Designing an antibody Fv against a YlxR domain-containing protein

The surface that this Fv covered on its target, a YlxR domain-containing protein from Mycoplasmatota, centred on a loop rich in polar and charged side chains. Beside it lay a patch of leucines bordered by polar helical residues. All structures and outcomes described here were computed from models of the interface, and none was measured.

Target sequence: MKTETKRKCFISNEFYSTQELLRFNYNKKTNEIVLDLNNELKGRGAYFYPTQTNWNLIVKNKGLNRAFRTNVSRETYTKISEQLEELKCLK

Starting Fv: VH: QVQLVQSGAEVKKPGASVKVSCKAFGYTSTGYPMHWVRQAPGQGLEWVGWIDIEDGDTNYAQKFQGRVTMTRDTSISTAYMELSRLRSDDTAVYYCARRDYSEIKLKIQEYWGQGTMVTVSS VL: DIQMTQSPSSVSASVGDRVTIACRASQSIIIQLNWYQQRPGKAPQLLIYAPHKLVSGVPSRFSGSGSGTDFTLTINSLQPEDFATYYCQQVVSPPRTFGGGTKLEIK

The two are predicted to dock like this:
């Protein structure tokens, strides 16, 4: 019997335990997308399994644009790429 | 300058309730939740729950479910935590805390209230 | 619930020493871990998040490492103000559990 709650990675469509995923938060009022490192922001969320492959797919396929149904600048993708590198969190 | 100021110490009898307030100064956004954390004398930190300041949504640790109620009054920038059916093991310092994020960089700031001592004794 | 286990529960050290404090999560939390410092009689202060990033104003003698389930806080060249209790906290999911704490005492 399964005891674990699973959530979908928005780019790979594979399911993971929520604690294995990182959350992006989109604030519609400010039109800002940030990593929600403390899982406490109230905006629209998108969860991904943090691998270099998944991040590369998000960038290539404009995954944040689709997940949040908004235009996301290349500057935003570059900024988030730099943050993910700084955090050393991509497998 | 962001500051969180809590109400003063309380002494209560078993079975009573206590309501602790936490007023935010200098904070212009309501997008970050207010957390409540307690610490019994000589013990570690224990997360009680949070309240979303904008919509009033709450999340409580299971241990407190049914005894804790968190509310807020945005007109005076104040959050409240009420704990009912008090027991002697509820004696603790109760803290409010709130995080902030930089829009430009991954920078987190966190503000804590000074703490409110709640003593439950016969 | 995700349990957080800290070790040691206390450590005695001298000014100038290096100290390492461990924190283990019962389930993977990736990098979603915070470290706090609490001086006697004071509220906790956030020291490190994500668990490699220092909060602005925290001295560079503090560092954090780890991901997944095993995390460490290291203090190089201890100073008198570093004698305090240190807590880790997982920030993935409620309840936002803390470790049991590590009291760092002067020898």
């Amino acid at each position: 019997m399964k005891t674990e709650t699973k959530r979908k990675c928005f780019i790979s469509n594979e399911f993971y335990s929520t604690q294995e995923l990182l959350r992006f938060n989109y604030n519609k009022k400010t039109n800002e997308i940030v990593l929600d490192l403390n899982n406490e922001l109230k905006g629209r969320g998108a969860y991904f399994y943090p691998t270099q492959t998944n991040w590369n797919l998000i960038v290539k396929n404009k995954g944040l644009n689709r997940a949040f149904r908004t235009n996301v600048s290349r500057e935003t993708y570059t900024k988030i790429s730099e943050q993910l590198e700084e955090l050393k969190c991509l497998k | 300058q962001v500051q969180l100021v809590q109400s003063g110490a309380e002494v209560k009898k078993p079975g009573a309730s206590v309501k602790v307030s936490c007023k935010a100064f200098g904070y212009t956004s309501t997008g970050y939740p207010m957390h409540w954390v307690r610490q019994a004398p000589g013990q570690g930190l224990e997360w009680v729950g949070w309240i979303d300041i904008e919509d009033g949504d709450t999340n409580y640790a299971q241990k407190f479910q049914g005894r804790v109620t968190m509310t807020r009054d945005t007109s005076i920038s104040t959050a409240y935590m009420e704990l009912s059916r008090l027991r002697s093991d509820d004696t603790a310092v109760y803290y409010c805390a709130r995080r902030d994020y930089s829009e430009i960089k991954l920078k987190i700031q966190e503000y804590w209230g000074q703490g409110t001592m709640v003593t439950v004794s016969s | 619930d995700i349990q957080m286990t800290q070790s040691p529960s206390s450590v005695s050290a001298s000014v100038g020493d290096r100290v390492t404090i461990a924190c283990r999560a019962s389930q993977s939390i990736i990098i979603q871990l915070n470290w706090y410092q609490q001086r006697p009689g004071k509220a906790p202060q956030l020291l490190i998040y994500a668990p490699h990033k220092l909060v602005s104003g925290v001295p560079s003698r503090f560092s954090g490492s780890g991901s997944g389930t095993d995390f460490t806080l290291t203090i190089n060249s201890l100073q008198p103000e570093d004698f305090a209790t240190y807590y880790c906290q997982q920030v993935v999911s409620p309840p936002r559990t803390f470790g049991g704490g590590t009291k760092l005492e002067i020898k």

Numbering is sequential along each chain. Antibody residues carry the prefix VH or VL, and residues without one belong to the target.

At the start, VH held Glu40, Leu41 and Lys42 of the loop. VL hydrogen-bonded to Asn38 and Asn39 and reached across to Gln19, Leu22, Glu86 and Leu87. Each mutant was made from the best design so far, the incumbent, and compared with it. Only edits that improved on the incumbent were carried forward.

1. VL Val92Tyr was evaluated, and this mutant was predicted to bind far more weakly than the starting design. The valine, in CDR-L3, had rested against Gln19. With tyrosine the complex could not be modelled reliably, so crowding by the large ring is only a plausible explanation.

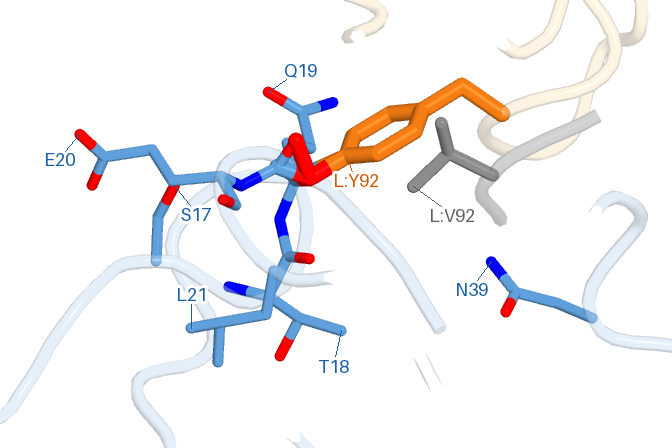
VL Val92Tyr near target Thr18, Gln19 and Asn39, with the old side chain gray, the new one orange and target residues blue. In every panel, a dashed line is a polar contact in that particular model; some don't hold up in repeat predictions, and the text doesn't count them.

2. With VL Ile30Arg, predicted binding worsened. This CDR-L1 isoleucine had nestled against Gln19, Glu20, Leu21, Leu22 and Pro50. Arginine still touched Glu20 and Pro50 and hydrogen-bonded to the Glu20 backbone, but it left both leucines and brought positive charge near Lys91. The new bond probably could not repay the lost hydrophobic contact.

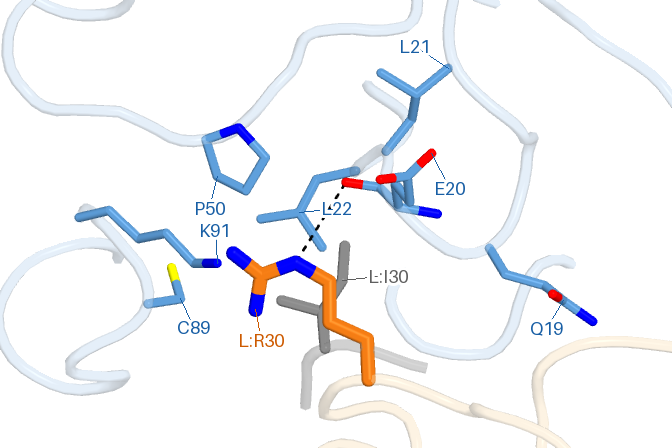
VL Ile30Arg with target Glu20, Leu21, Leu22, Pro50 and Lys91.

3. For binding to the target, VH Tyr101Asp was computed to be about neutral. The CDR-H3 tyrosine had leaned on Leu41, whereas aspartate found no lasting partner. Meanwhile Glu40 exchanged its salt bridge with VH Arg99 for one with VL Arg96. The ring appeared dispensable, but without a gain the incumbent stayed.

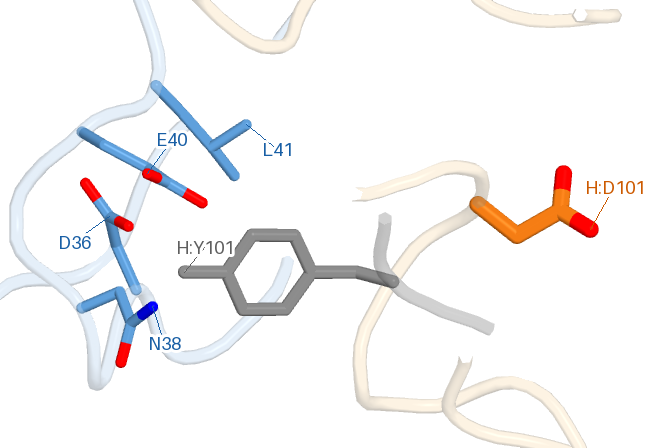
VH Tyr101Asp with target Asp36, Asn38, Glu40 and Leu41.

4. VL Ile29Asn was unfavorable for predicted binding. The CDR-L1 isoleucine had only grazed Gln19, and asparagine made contact with Glu20. However, VH Arg99 lost its salt bridge to Glu40, and VH Leu106 left Gln83 and Leu87. Such distant changes suggest that the isoleucine supported the loop's shape, and through it the seating of the Fv.

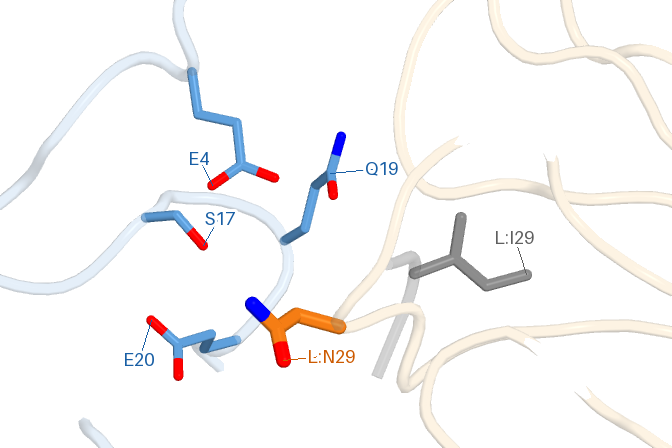
VL Ile29Asn near target Gln19 and Glu20, with the old binder overlaid on the new pose.

5. VH Pro33Glu gave a mutant expected to bind far more weakly than the incumbent. The CDR-H1 proline had lain against Glu40, and the mutant yielded no dependable model of the complex. Two neighbouring carboxylates may have repelled each other, and the loss of proline's compact, rigid ring may also have mattered.

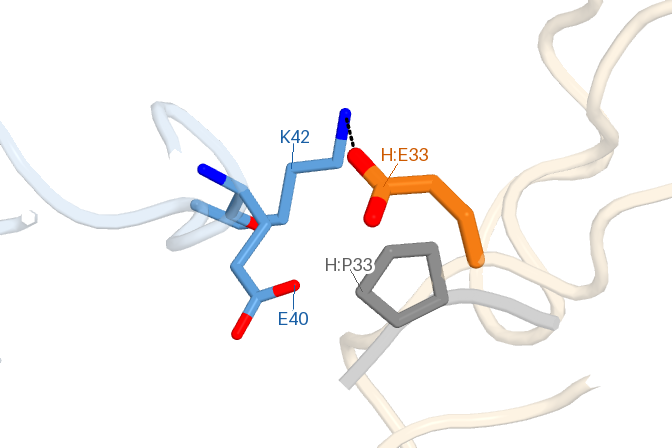
VH Pro33Glu with target Glu40 and Lys42.

6. The consequence of VL Arg96Lys was that modelled binding improved. Both CDR-L3 residues hydrogen-bonded to the backbone of Asn38 and Asn39, so the contacts did not explain the gain. Lysine's smaller charged tip may simply have fitted better. This mutant became the incumbent.

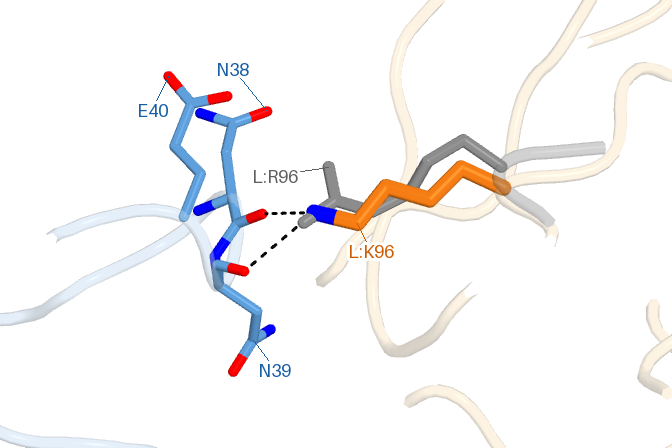
VL Arg96Lys with target Asn38, Asn39 and Glu40.

7. For predicted binding, VL Ile29Thr was detrimental. Threonine brushed Gln19 as lightly as isoleucine had, but neighbouring VL Ile30 lost Leu22, which VL Ile31 picked up. As with asparagine, a smaller polar residue seemed to alter how CDR-L1 presented its other side chains.

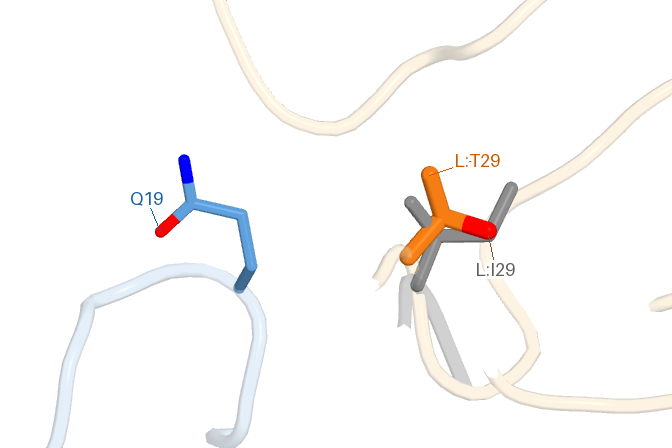
VL Ile29Thr with target Gln19.

8. VL Asn34Ser was computed to be strongly unfavorable for binding. The CDR-L1 asparagine had hydrogen-bonded to Asn38, while serine, presumably too short, made no stable contact. VH Arg99 also let go of Glu40, and VH Glu54 lost a salt bridge to Lys29. A new bridge from VL Lys96 to Glu40 apparently did not compensate.

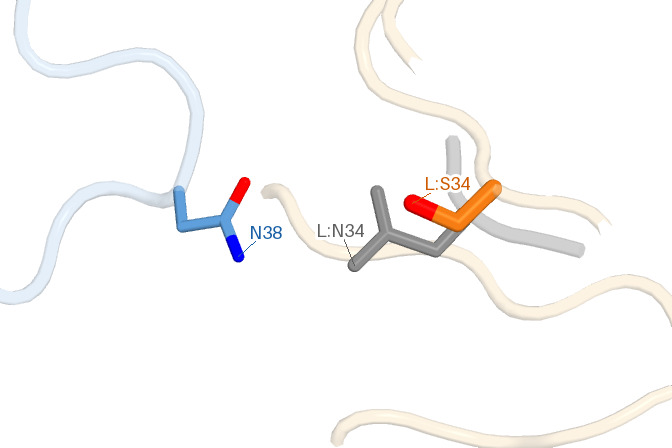
VL Asn34Ser with target Asn38.

9. VL Val92His was evaluated and predicted to bind far more weakly than the incumbent, whose valine touched Thr18 and Gln19. Histidine kept Gln19, hydrogen-bonded to the Thr18 backbone and bonded to Asn39 through its own backbone. Yet VL Val91 lost its backbone bond to Asn39. The ring may have displaced CDR-L3, showing how new hydrogen bonds can accompany a poorer overall fit.

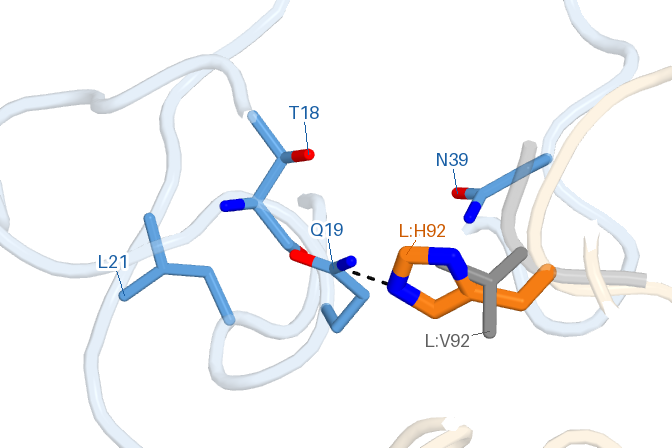
VL Val92His with target Thr18, Gln19, Leu21 and Asn39.

10. With VL Val92Ala, predicted binding improved. Alanine gave up Thr18, kept Gln19 and formed a backbone hydrogen bond to Asn39, this time without costing VL Val91 its own. VL Gln32 also gained a bond to the Gln19 backbone. Taken with tyrosine and histidine, this suggested that a small side chain let the loop settle against the target. The edit joined VL Arg96Lys in the incumbent.

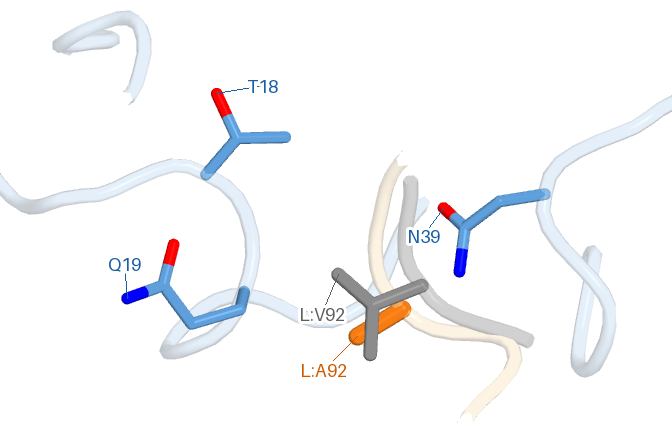
VL Val92Ala with target Thr18, Gln19 and Asn39.

11. For modelled binding, VL Val91Leu was severely detrimental. Leucine preserved this CDR-L3 position's contact with Asn38 and its backbone bond to Asn39. The losses came elsewhere, as VH Tyr101 parted from Glu40 and VL Gln32 from the Gln19 backbone. The extra bulk may have strained a tightly filled site.

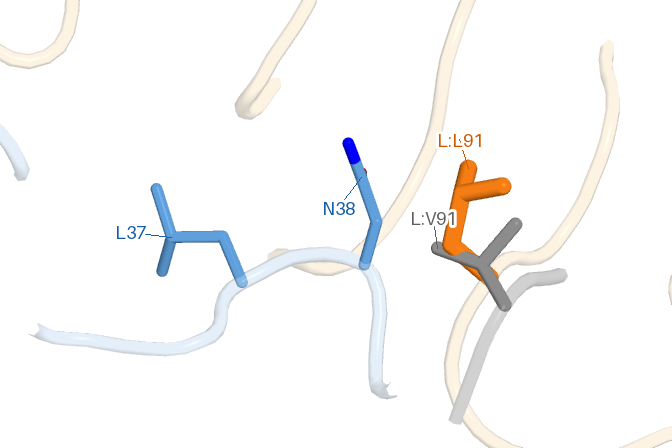
VL Val91Leu with target Leu37 and Asn38.

12. VH Asp100Glu was roughly neutral for predicted binding and was not kept. Neither acid at this CDR-H3 position engaged the target steadily, so an added methylene with the same charge probably had little to affect.

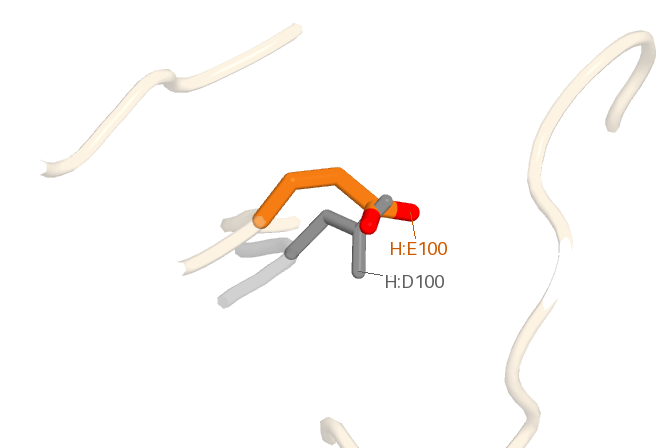
VH Asp100Glu, with no target residue near enough to be drawn.

13. VL Ser93Val gave a mutant predicted to bind more strongly than the incumbent. The CDR-L3 serine had scarcely reached Gln19, whereas valine lay against both Thr18 and Gln19. Polar residues also offer carbon surfaces, and valine's methyl groups likely covered these. Elsewhere VL Tyr49 met Leu37 and VH Tyr101 lost its packing against Glu40. The edit was carried forward.

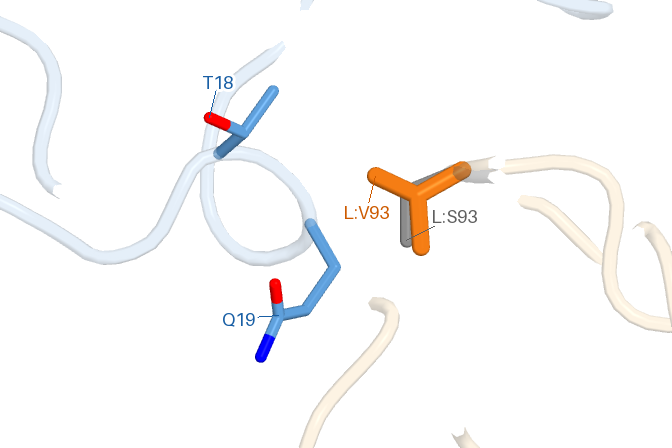
VL Ser93Val with target Thr18 and Gln19.

14. After VL Lys53Arg, computed binding held about level. Arginine maintained the CDR-L2 salt bridge to Glu86 and shifted its packing from that residue to Leu87. Either cation seemed to serve, and the incumbent kept its lysine.

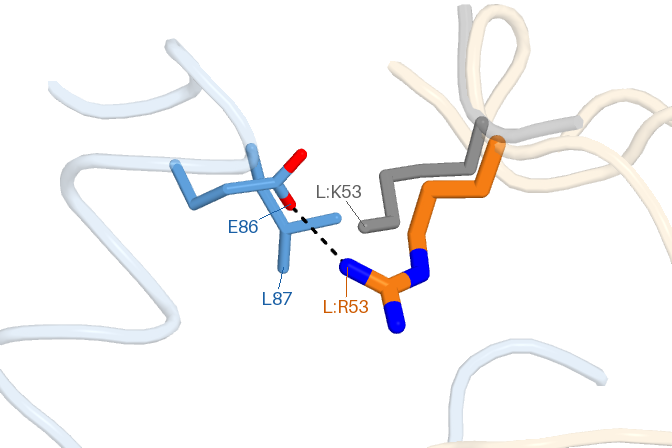
VL Lys53Arg with target Glu86 and Leu87.

15. For binding to the target, VH Pro33Leu was predicted to be detrimental. Leucine still touched Glu40, but VH Tyr32 left Leu41, and Lys42 traded its salt bridges with VH Asp55 and VH Asp57 for one with VH Asp52. Since an uncharged replacement also did harm, proline's shape probably helped position the surrounding loops.

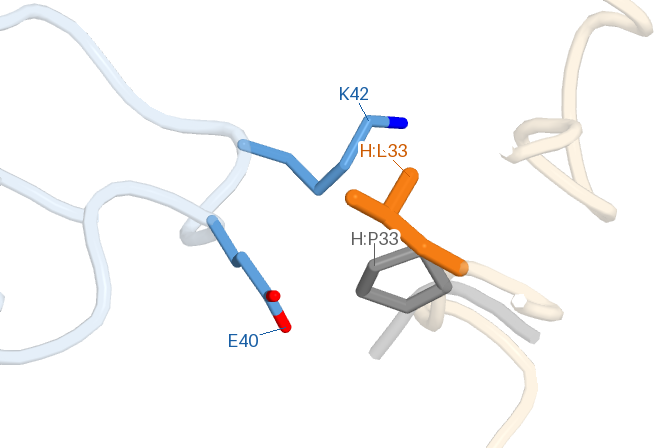
VH Pro33Leu with target Glu40 and Lys42.

16. VL Val91Asn was highly unfavorable for modelled binding. Asparagine hydrogen-bonded to Asn38 but gave up valine's packing there and the backbone bond to Asn39. VH Arg99 also lost its hydrogen bond to Asn38. Together with the leucine result, this implied a need for a side chain both compact and nonpolar.

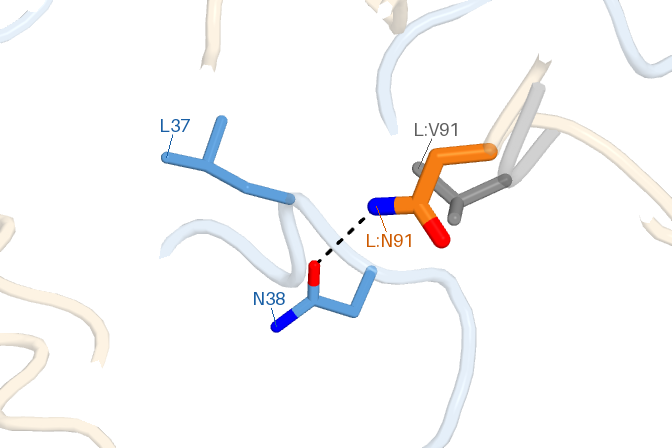
VL Val91Asn with target Leu37 and Asn38.

17. VH Gly31Asp was evaluated, and the mutant was expected to bind about as strongly as the incumbent. The CDR-H1 glycine had skimmed Leu41, and aspartate only skimmed Asn27 and Leu41. This position seemed peripheral enough to accept a charge without benefit, and glycine stayed.

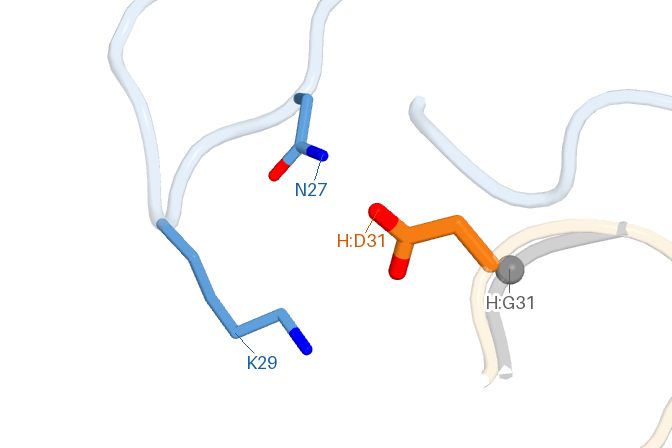
VH Gly31Asp with target Asn27 and Lys29.

18. When VL Ile30Arg was made again, now in the updated incumbent, predicted binding worsened greatly. Arginine once more abandoned Leu21 and Leu22 and bonded to the Glu20 backbone. This time VL Gln32 and VL Val91 also lost their bonds to Asn39, and VL Val93 left Gln19. The disturbance apparently spread into CDR-L3, which could explain the large penalty.

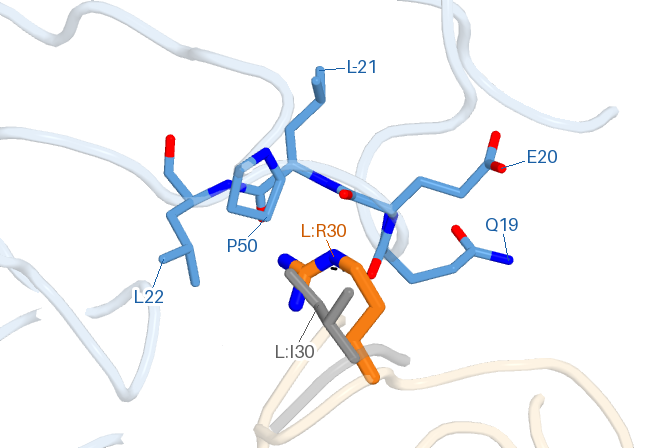
VL Ile30Arg with target Gln19, Glu20, Leu21, Leu22 and Pro50.

The best design overall was mutant 13, VL Val92Ala/Ser93Val/Arg96Lys, with all its edits in CDR-L3. It was predicted to bind far better than the starting Fv, and its interface was modelled with confidence.

Final Fv: VH: QVQLVQSGAEVKKPGASVKVSCKAFGYTSTGYPMHWVRQAPGQGLEWVGWIDIEDGDTNYAQKFQGRVTMTRDTSISTAYMELSRLRSDDTAVYYCARRDYSEIKLKIQEYWGQGTMVTVSS VL: DIQMTQSPSSVSASVGDRVTIACRASQSIIIQLNWYQQRPGKAPQLLIYAPHKLVSGVPSRFSGSGSGTDFTLTINSLQPEDFATYYCQQVAVPPKTFGGGTKLEIK

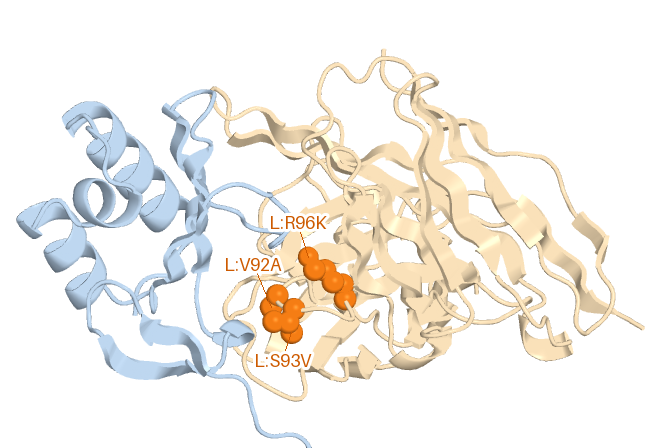
The final complex, with the target pale blue, the binder pale orange and the side chains of VL Val92Ala/Ser93Val/Arg96Lys as orange spheres.

The predictions favored a binder that fitted closely around Asn38 and Asn39. That meant compact, nonpolar valine at VL 91, small alanine at VL 92, lysine at VL 96 to bond to the target backbone, and asparagine at VL 34 to reach Asn38. They also favored hydrophobic side chains at VL 93, against Thr18 and Gln19, and at VL 30, against Leu21, Leu22 and Pro50. Isoleucine at VL 29 and proline at VH 33 were preferred, probably for loop shape, and either lysine or arginine at VL 53 suited Glu86. The final model also paired VH Arg99 with Glu40 and the CDR-H2 aspartates with Lys42, although no edit tested those positions.

The models disfavored rings at VL 92, a longer or polar side chain at VL 91, a shorter one at VL 34, arginine at VL 30, polar residues at VL 29 and replacement of VH Pro33. On this surface, a new hydrogen bond was generally a poor exchange for a snug fit.